# Minibinder against a clam globin: mutation log

The target is a globin from Myida, an order of clams; the sequence may be one domain of a longer protein. Globins are helical proteins, best known for holding a heme group that binds oxygen. The binder is a helical minibinder of 83 residues. Nothing here is measured at the bench: the structures are predicted, and each effect is called from how a structure prediction model rates the interface.

Target sequence: MPADSRPEVEAPCASTGLLASQKVVIATSWAVMMENPTENGVEMFVRLFKNYPDVQGHFAKLSTLSVEELKRSPVLIAHAQKALAAINHLVDSLDEPGELVASIQNLAQDHQHRGVTSDDFKIVLSTLQSHLAHVLKDRYDDVTATAWKQCCDVIWSVVDADMNKNS

Starting design: MDEYYRRLLEIVERGTLDEVLAVLAVAARRNRKAFLRADGRARREGRSSPRGLLAALIEELPSERQAARILREARRYVERQRR

Predicted starting complex, target first:
């Protein structure tokens, strides 16, 4: 049994704590989001602003827009596209811990000078998970939810550590 | 017949779990439409295990070129997982 003579032990990644199977589940569920990245990005931010109006205040050009105005806003569309591309890069980097950490630190620094806190990042990451659950429906099983929670917890911990170091 | 499709079938039959998972992760990123069709097929046919899903993916890949790309990138993915 050639495959059996190579022990298949799924150990967590030392840098991320993710199992290889969890990285696959994240990549495969994320593929659904990337079929309609602009639509999903806009809907995610509309959900974020509806539930957390204070976060909307970080976006001067968007802060007074209604839900219907947000859905049509070129400013929101552009930001949503950049946000989805950034998350896509993080997902693509899960197998490269050095690149992953550096990318998260760059995101943290870009937002910190605008008054965005690690608590704000936690809210966004929670909103991402809620939106994934909405989009994936029955595909968002316990395994998928657990993988995304672990991934988002790692992202947040890097953001929080970076923002505390540079505050 | 086609060398890269044959090598993917060998991974289904005799590959390690790491190799199977790497092919799936690469396909989910690089061949999203084929991957999503494979996932749907595997779920409908009751073969949603990693190897069953990989077998379904081979059926949905449109070309030998895409199979070759997946194999090359999956090797690099396996190497990264050992860090």
């Amino acid at each position: 049994m050639p495959a059996d003579s190579r022990p298949e032990v799924e150990a967590p990644c030392a840098s991320t704590g993710l199992l290889a199977s969890q990285k696959v589940v994240i990549a495969t569920s994320w593929a659904v989001m990337m079929e309609n990245p602009t639509e999903n990005g806009v809907e995610m931010f509309v959900r974020l602003f509806k539930n957390y109006p204070d976060v909307q205040g970080h976006f001067a050009k968007l802060s007074t827009l209604s839900v219907e105005e947000l859905k049509r806003s070129p400013v929101l569309i552009a930001h949503a596209q950049k946000a989805l591309a950034a998350i896509n890069h993080l997902v693509d980097s899960l197998d490269e811990p050095g690149e992953l950490v550096a990318s998260i630190q760059n995101l943290a620094q870009d937002h910190q000078h605008r008054g965005v806190t690690s608590d704000d990042f936690k809210i966004v990451l929670s909103t991402l998970q809620s939106h994934l659950a909405h989009v994936l429906k029955d595909r968002y099983d316990d395994v998928t939810a657990t993988a995304w929670k672990q991934c988002c917890d790692v992202i947040w911990s890097v953001v929080d550590a970076d923002m505390n170091k540079n505050s | 017949m086609d060398e890269y499709y044959r090598r993917l079938l060998e991974i289904v039959e005799r590959g390690t779990l790491d190799e199977v998972l790497a092919v799936l992760a690469v396909a989910a990123r690089r061949n999203r439409k084929a991957f999503l069709r494979a996932d749907g097929r595997a779920r409908r046919e009751g073969r949603s295990s990693p190897r069953g899903l990989l077998a379904a993916l081979i059926e949905e890949l449109p070309s030998e070129r895409q199979a070759a790309r997946i194999l090359r990138e999956a090797r690099r993915y396996v190497e990264r997982q050992r860090r």

## The site in the starting design

The binder sits mainly on one target helix, the stretch from A20 to E35, whose exposed face mixes small and greasy residues (A20, V24, A27, A31) with polar ones. Beside it lies an acidic patch, D92, D95 and E96, and further along is a basic residue, R139.

Binder helix 2 supplies L21, which packs against the target's A20, S21 and V24, along with A28 and R29. Helix 3 supplies R32, F35, L36 and D39, the last in a salt bridge with the target's R139. Helix 5 brings Y77 and R80 to the acidic patch. Each mutant below is compared with the running best, which at first is this design.

## 1. D18H + A28Y

Both mutations are in binder helix 2. D18 has no steady contact with the target, while A28 is a small residue packed against the target's A27 and T28. H18 brings an aromatic ring that can be neutral or charged, and Y28 a much larger one.

The double mutant is a poorer predicted binder, and the running best stays. The model no longer places the interface with confidence, so there are no new contacts to read. Y28 may simply be too bulky for a spot where alanine sits close to the target, but the pair is not separated.

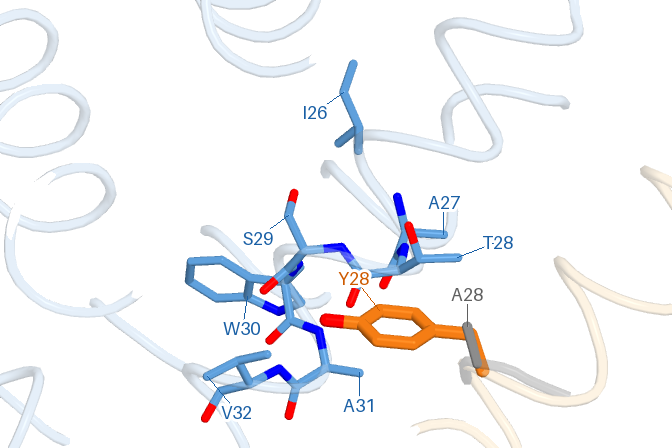
Close-up of A28Y near the target's A27, T28 and A31, with the old side chain in gray, the new one in orange and the target's residues in blue, the variant being laid onto the earlier design's pose. Throughout, dashed lines are the polar contacts of just the one model drawn; the description keeps to bonds found in a majority of the models.

## 2. L17I + L21V

Two helix 2 leucines become branched, and L21V is also a loss of size. L17 has no steady target contact; L21 packs against the target's A20, S21 and V24.

This mutant is predicted to be damaging, and the running best is unchanged. Again the interface has no reliable placement. A shorter side chain at 21 would fill less of the space beside V24, which is a possible reason, though L17I could contribute too.

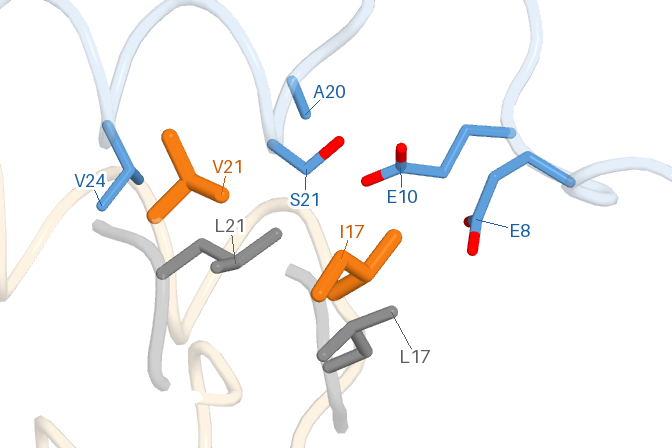
Close-up of L21V and L17I, with the target's E8, E10, A20, S21 and V24.

## 3. K33M + L36Y

In binder helix 3, K33 only grazes the target's E35, whereas L36 packs against it. K33M removes a positive charge, and L36Y swaps an aliphatic side chain for a larger aromatic one with a hydroxyl.

The result is a poorer predicted binder, so the running best stands. The model loses confidence in the pose. K33M gives up a charge that could suit the acidic E35, and Y36 may be too large, but the data do not say which matters.

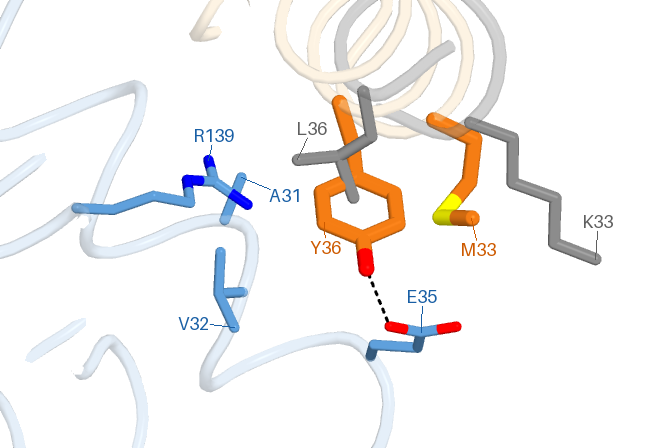
Close-up of L36Y and K33M, with the target's A31, V32, E35 and R139.

## 4. A25L + K33P

A25, in helix 2, lightly touches the target's V24 and A27; K33, at the start of helix 3, still only grazes E35. One mutation adds greasy bulk, and the other replaces a charged residue with a rigid proline.

Together they are predicted to be strongly advantageous, and this mutant becomes the running best. The pose shifts. L25 now packs against D95, and nearby L17 reaches E10 and L24 reaches V24, while A28 and Y77 lose their packing. P33 makes no steady contact. More greasy surface on helix 2 probably helps, but the gain belongs to the pair.

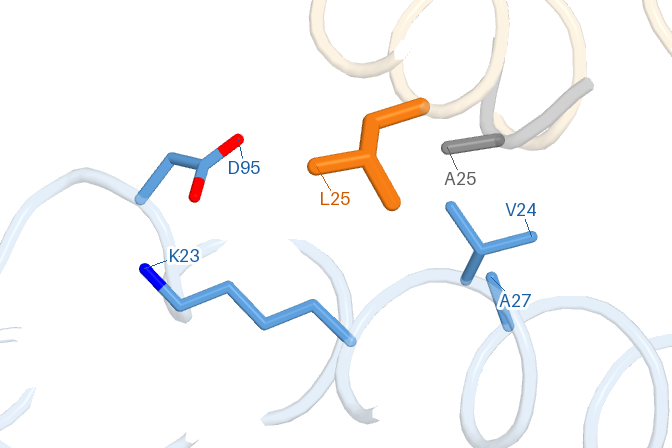
Close-up of A25L, with the target's K23, V24, A27 and D95.

## 5. E13Y + L17V

E13, in helix 1, has no steady contact. L17 now packs against the target's E8 and E10, and L17V trims it.

The mutant is a far poorer predicted binder, and the running best is kept. No dependable interface remains. A smaller residue at 17 would cover less of that loop, yet E13Y also trades a charge for a bulky ring, so the blame cannot be assigned.

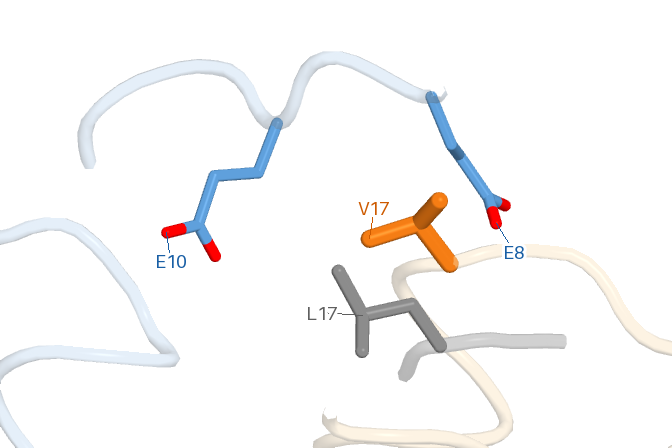
Close-up of L17V, with the target's E8 and E10.

## 6. A28P + G40D

After the shift, A28 barely reaches the target's A27. G40, near the end of helix 3, touches nothing steadily, but its neighbor D39 holds R139.

This mutant is predicted to be advantageous by a wide margin and takes over as the running best. P28 packs against A27, and D40 forms a second salt bridge with R139. The pose moves again: L21 regains S21, L25 reaches V24 and R29 pairs with D95, while L17 loses E10 and R32 loses its H-bond to N88. An added negative charge beside a basic residue is a sensible contributor, but the two mutations are not separated.

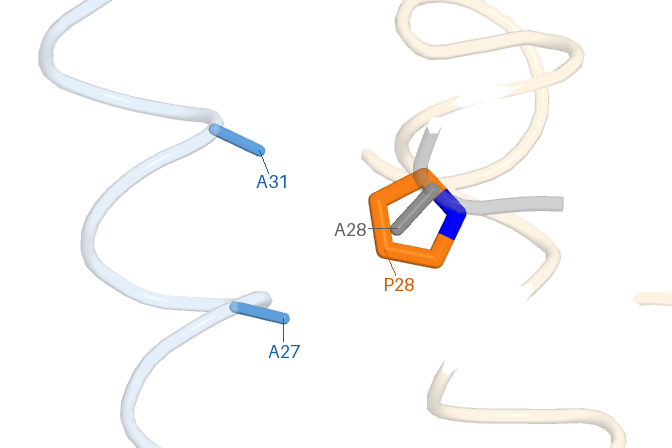
Close-up of A28P, with the target's A27 and A31.

## 7. Q81Y

Q81, in helix 5, lightly touches the target's K23. The mutation puts a large aromatic ring in place of a flexible amide.

It is predicted to be damaging, and the running best holds. Y81 still only brushes K23, so the contacts do not explain the drop.

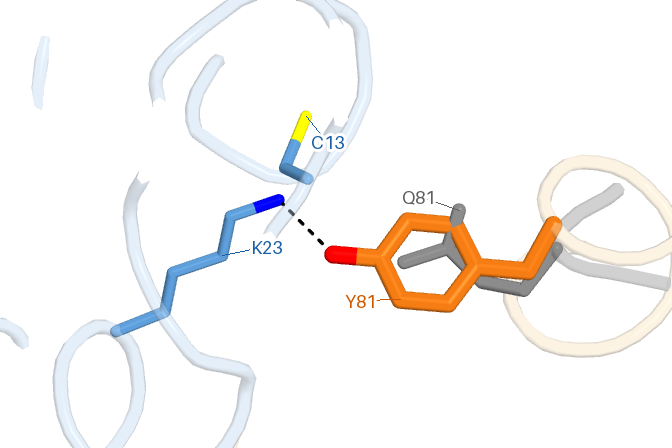
Close-up of Q81Y, with the target's C13 and K23.

## 8. N31P + D39Y

N31 lies in the loop between helices 2 and 3 and has no steady contact. D39 is in a salt bridge with the target's R139, which D39Y gives up for an aromatic ring.

The pair makes a far poorer predicted binder; the running best remains. Y39 packs against T28 and R139, and P31 grazes M34, but R32 loses its salt bridge with E35 and its H-bond to the backbone of M34. Packing may not make up for the lost charge pairing, though N31P could also be at fault.

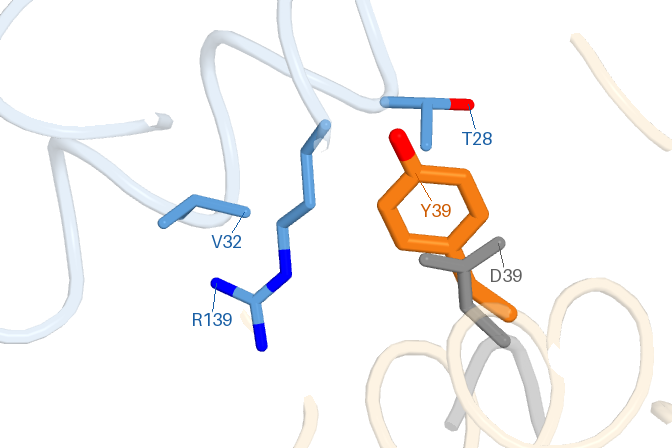
Close-up of D39Y, with the target's T28, V32 and R139.

## 9. L21E + F35M

L21 packs against the target's A20, S21 and V24, and F35, in helix 3, packs against T28. One mutation introduces a negative charge, the other replaces a ring with a flexible chain.

The model scores this mutant as strongly damaging, and the running best does not change. E21 keeps its neighbors but lies close to the target's E10, a like charge. M35 hardly reaches T28, and R32 again loses E35 and M34. A charge among small and greasy residues is a poor match, but F35M may add its own cost.

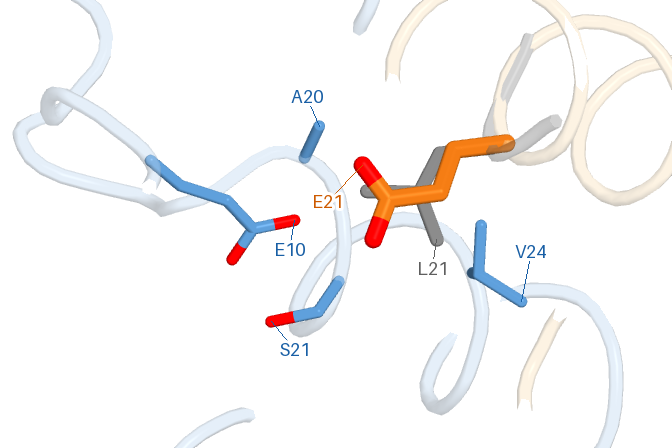
Close-up of L21E, with the target's E10, A20, S21 and V24.

## 10. L21E

Here L21E is tested alone, with F35 intact and the same starting contacts at A20, S21 and V24.

It is still a poorer predicted binder, though the drop is smaller than in the double mutant, and the running best stays. E21 keeps S21 and V24, loses A20 and again sits near E10. L21E is thus unfavorable by itself, plausibly because of its charge, and F35M appears to deepen the loss when added to it.

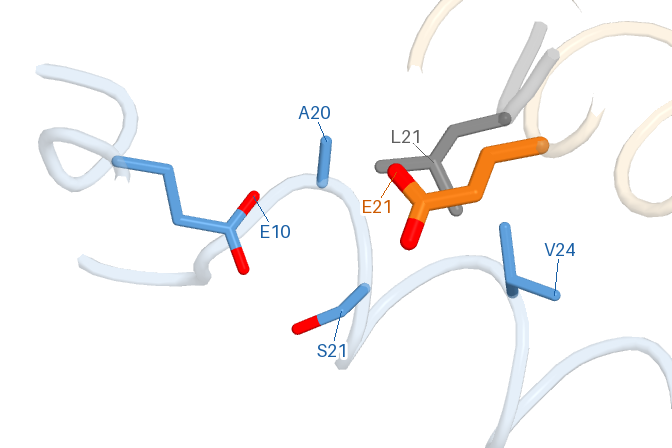
Close-up of L21E as a single mutation, with the target's E10, A20, S21 and V24.

## 11. L24Y + R29K

L24 packs against the target's V24. R29 packs against D92, H-bonds to its backbone and forms a salt bridge with D95. R29K keeps the positive charge but changes the side chain's shape.

The outcome is heavily damaging by prediction, leaving the running best in place. The pose is no longer trustworthy. Lysine offers fewer ways to H-bond than arginine, and tyrosine is bulkier and more polar than leucine; either could matter.

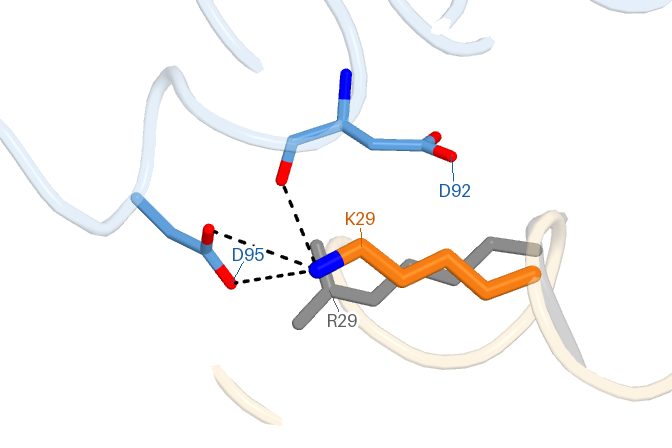
Close-up of R29K, with the target's D92 and D95.

## 12. L21I + L24E

Both residues are in the greasy part of helix 2: L21 against A20, S21 and V24, and L24 against V24. The first mutation changes only shape, the second adds a negative charge.

This is a far poorer predicted binder, and the running best is retained. The model finds no settled interface. Charge facing a valine is the likelier problem, but L21I is not cleared.

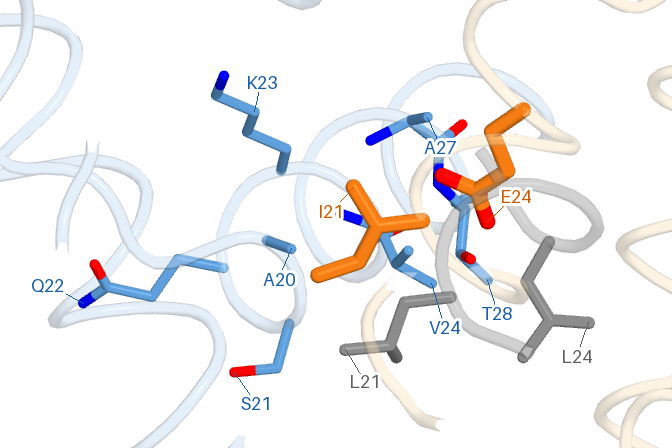
Close-up of L21I and L24E, with the target's A20, S21 and V24, the variant being laid onto the earlier design's pose.

## 13. D39V + Y77P

D39 holds the target's R139 by a salt bridge, and Y77, in helix 5, packs against D95. D39V removes the charge; Y77P removes the ring and puts a proline within a helix.

The mutant is predicted to be severely damaging, so the running best carries on. Confidence in the pose is gone. Losing the partner for R139 fits the result, as does proline's tendency to disrupt helices.

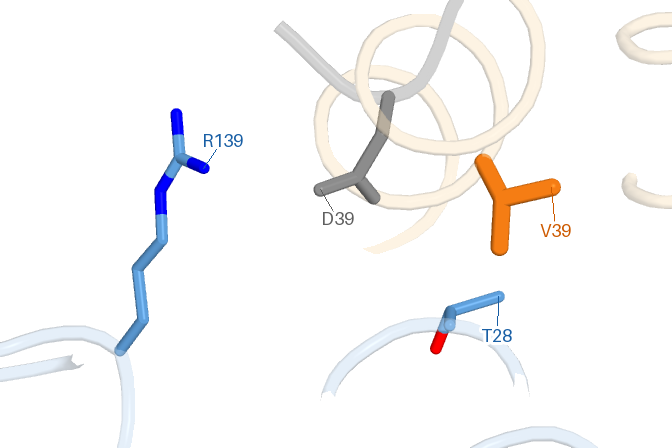
Close-up of D39V, with the target's T28 and R139.

## 14. L25F

L25 packs against the target's K23 and V24. The mutation keeps the position greasy but makes it larger and aromatic.

Alone, it is predicted to be advantageous, and it becomes the running best. F25 packs against K23, A27, L94 and D95, bridging the helix and the acidic patch, though it no longer packs on V24. The broader ring probably covers more of the surface.

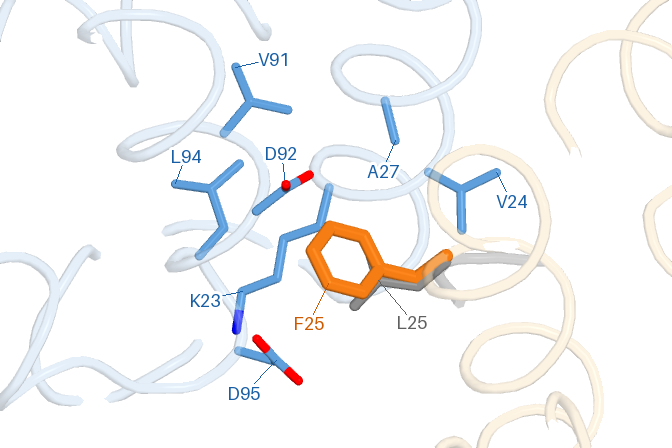
Close-up of L25F, with the target's K23, V24, A27, L94 and D95.

## 15. R80Q

R80, in helix 5, forms salt bridges with the target's D95 and E96, packs against E96 and H-bonds to the backbone of D95. Glutamine is shorter and neutral.

The mutation is predicted to be tolerated, with a score about level, so the running best is not replaced. Q80 merely grazes D95 and E96. Perhaps other residues near the patch, such as R29, carry enough of the charge pairing.

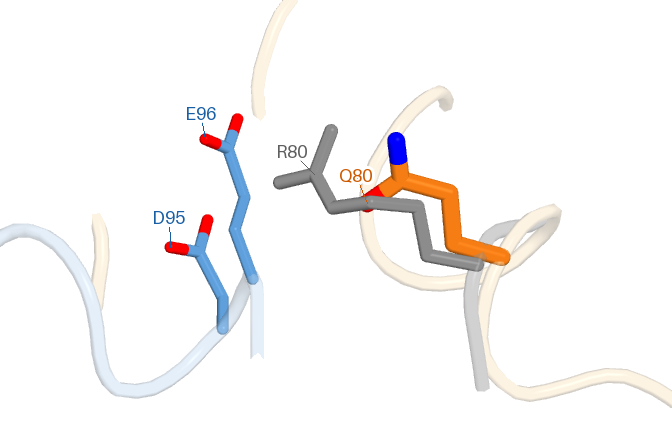
Close-up of R80Q, with the target's D95 and E96.

## 16. R14K + R43E

R14, in helix 1, lightly touches the target's R6. R43, in helix 3, packs against R139 despite the like charge, and R43E reverses that charge.

By prediction the mutant is badly damaging, and the running best survives. No reliable pose is left. On charge alone, glutamate near R139 should look attractive, so the contacts do not explain this result.

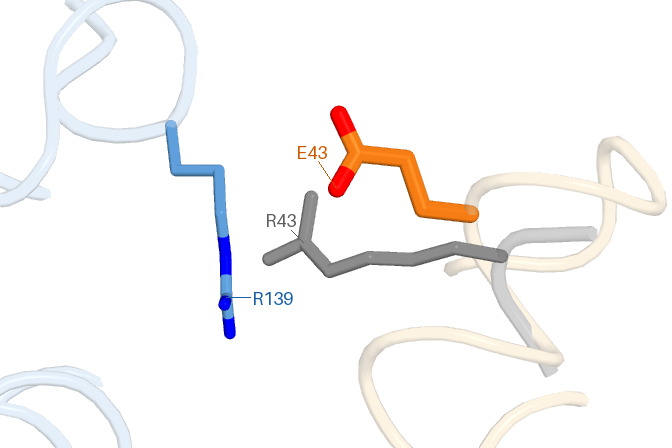
Close-up of R43E, with the target's R139.

## 17. L24H + F25D

L24 packs against the target's V24, and F25 against K23, A27, L94 and D95. Both mutations make the surface more polar, and D25 adds a negative charge.

The pair is a much poorer predicted binder, and the running best is unchanged. The interface is not placed with confidence. D25 would lose the ring's packing and bring a like charge toward D95, a reasonable explanation that still leaves L24H's share unknown.

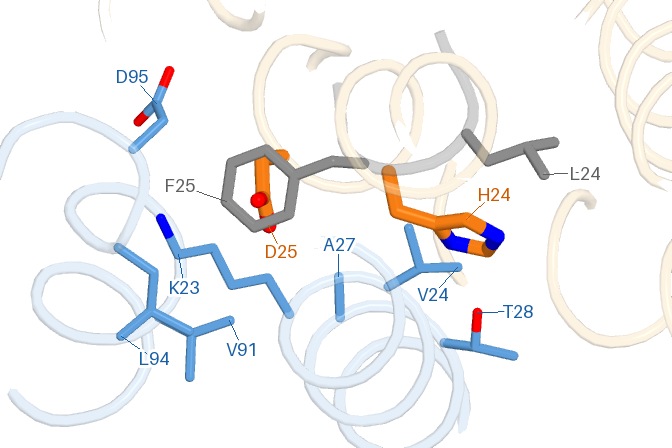
Close-up of F25D and L24H, with the target's K23, V24, A27, L94 and D95, the variant being laid onto the earlier design's pose.

## The overall best

The best design is the L25F mutant, which combines A25F, A28P, K33P and G40D relative to the start. It is a far better predicted binder than the starting design, and its interface is modelled with confidence.

Final design: MDEYYRRLLEIVERGTLDEVLAVLFVAPRRNRPAFLRADDRARREGRSSPRGLLAALIEELPSERQAARILREARRYVERQRR

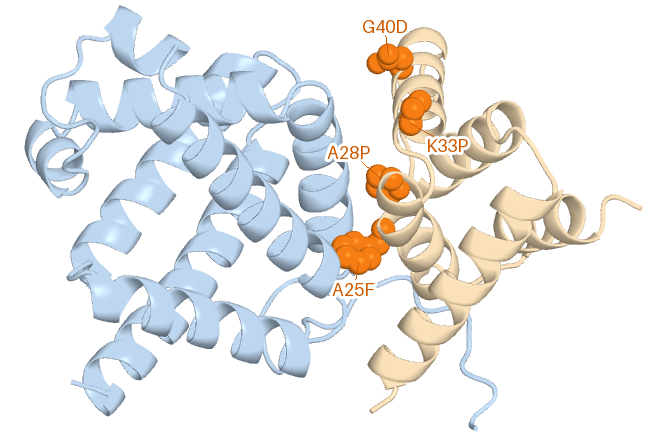
The whole final complex, with the target in pale blue, the binder in pale orange and the side chains that differ from the start as orange spheres.

## What this target wants from a binder

The predictions favor a greasy helix 2 against the target's A20 to A27 stretch. Position 21 favors leucine: glutamate is unfavorable alone, and valine and isoleucine fail in pairs. Position 24 also seems to want leucine, since tyrosine, glutamate and histidine all fail, though always with a second mutation. Position 25 gives the clearest lesson: phenylalanine beats leucine in a direct comparison. At 28, a compact residue looks best, with proline part of a strong gain and tyrosine part of a loss.

Charge matters at the edges. Acidic residues at 39 and 40 suit the target's R139, and both replacements of D39 accompany large losses. R29 faces D92 and D95 and is best kept as arginine, while R80 can become glutamine at little predicted cost. On helix 3, keeping F35 and L36 is the cautious choice, as is keeping Y77 on helix 5; their replacements were tried only in company.

The things to avoid are negative charge at 21, near the target's E10, and probably polar or charged residues at 24 and 25. Q81Y and the R14K + R43E pair are reminders that some predicted losses have no visible cause in the contacts.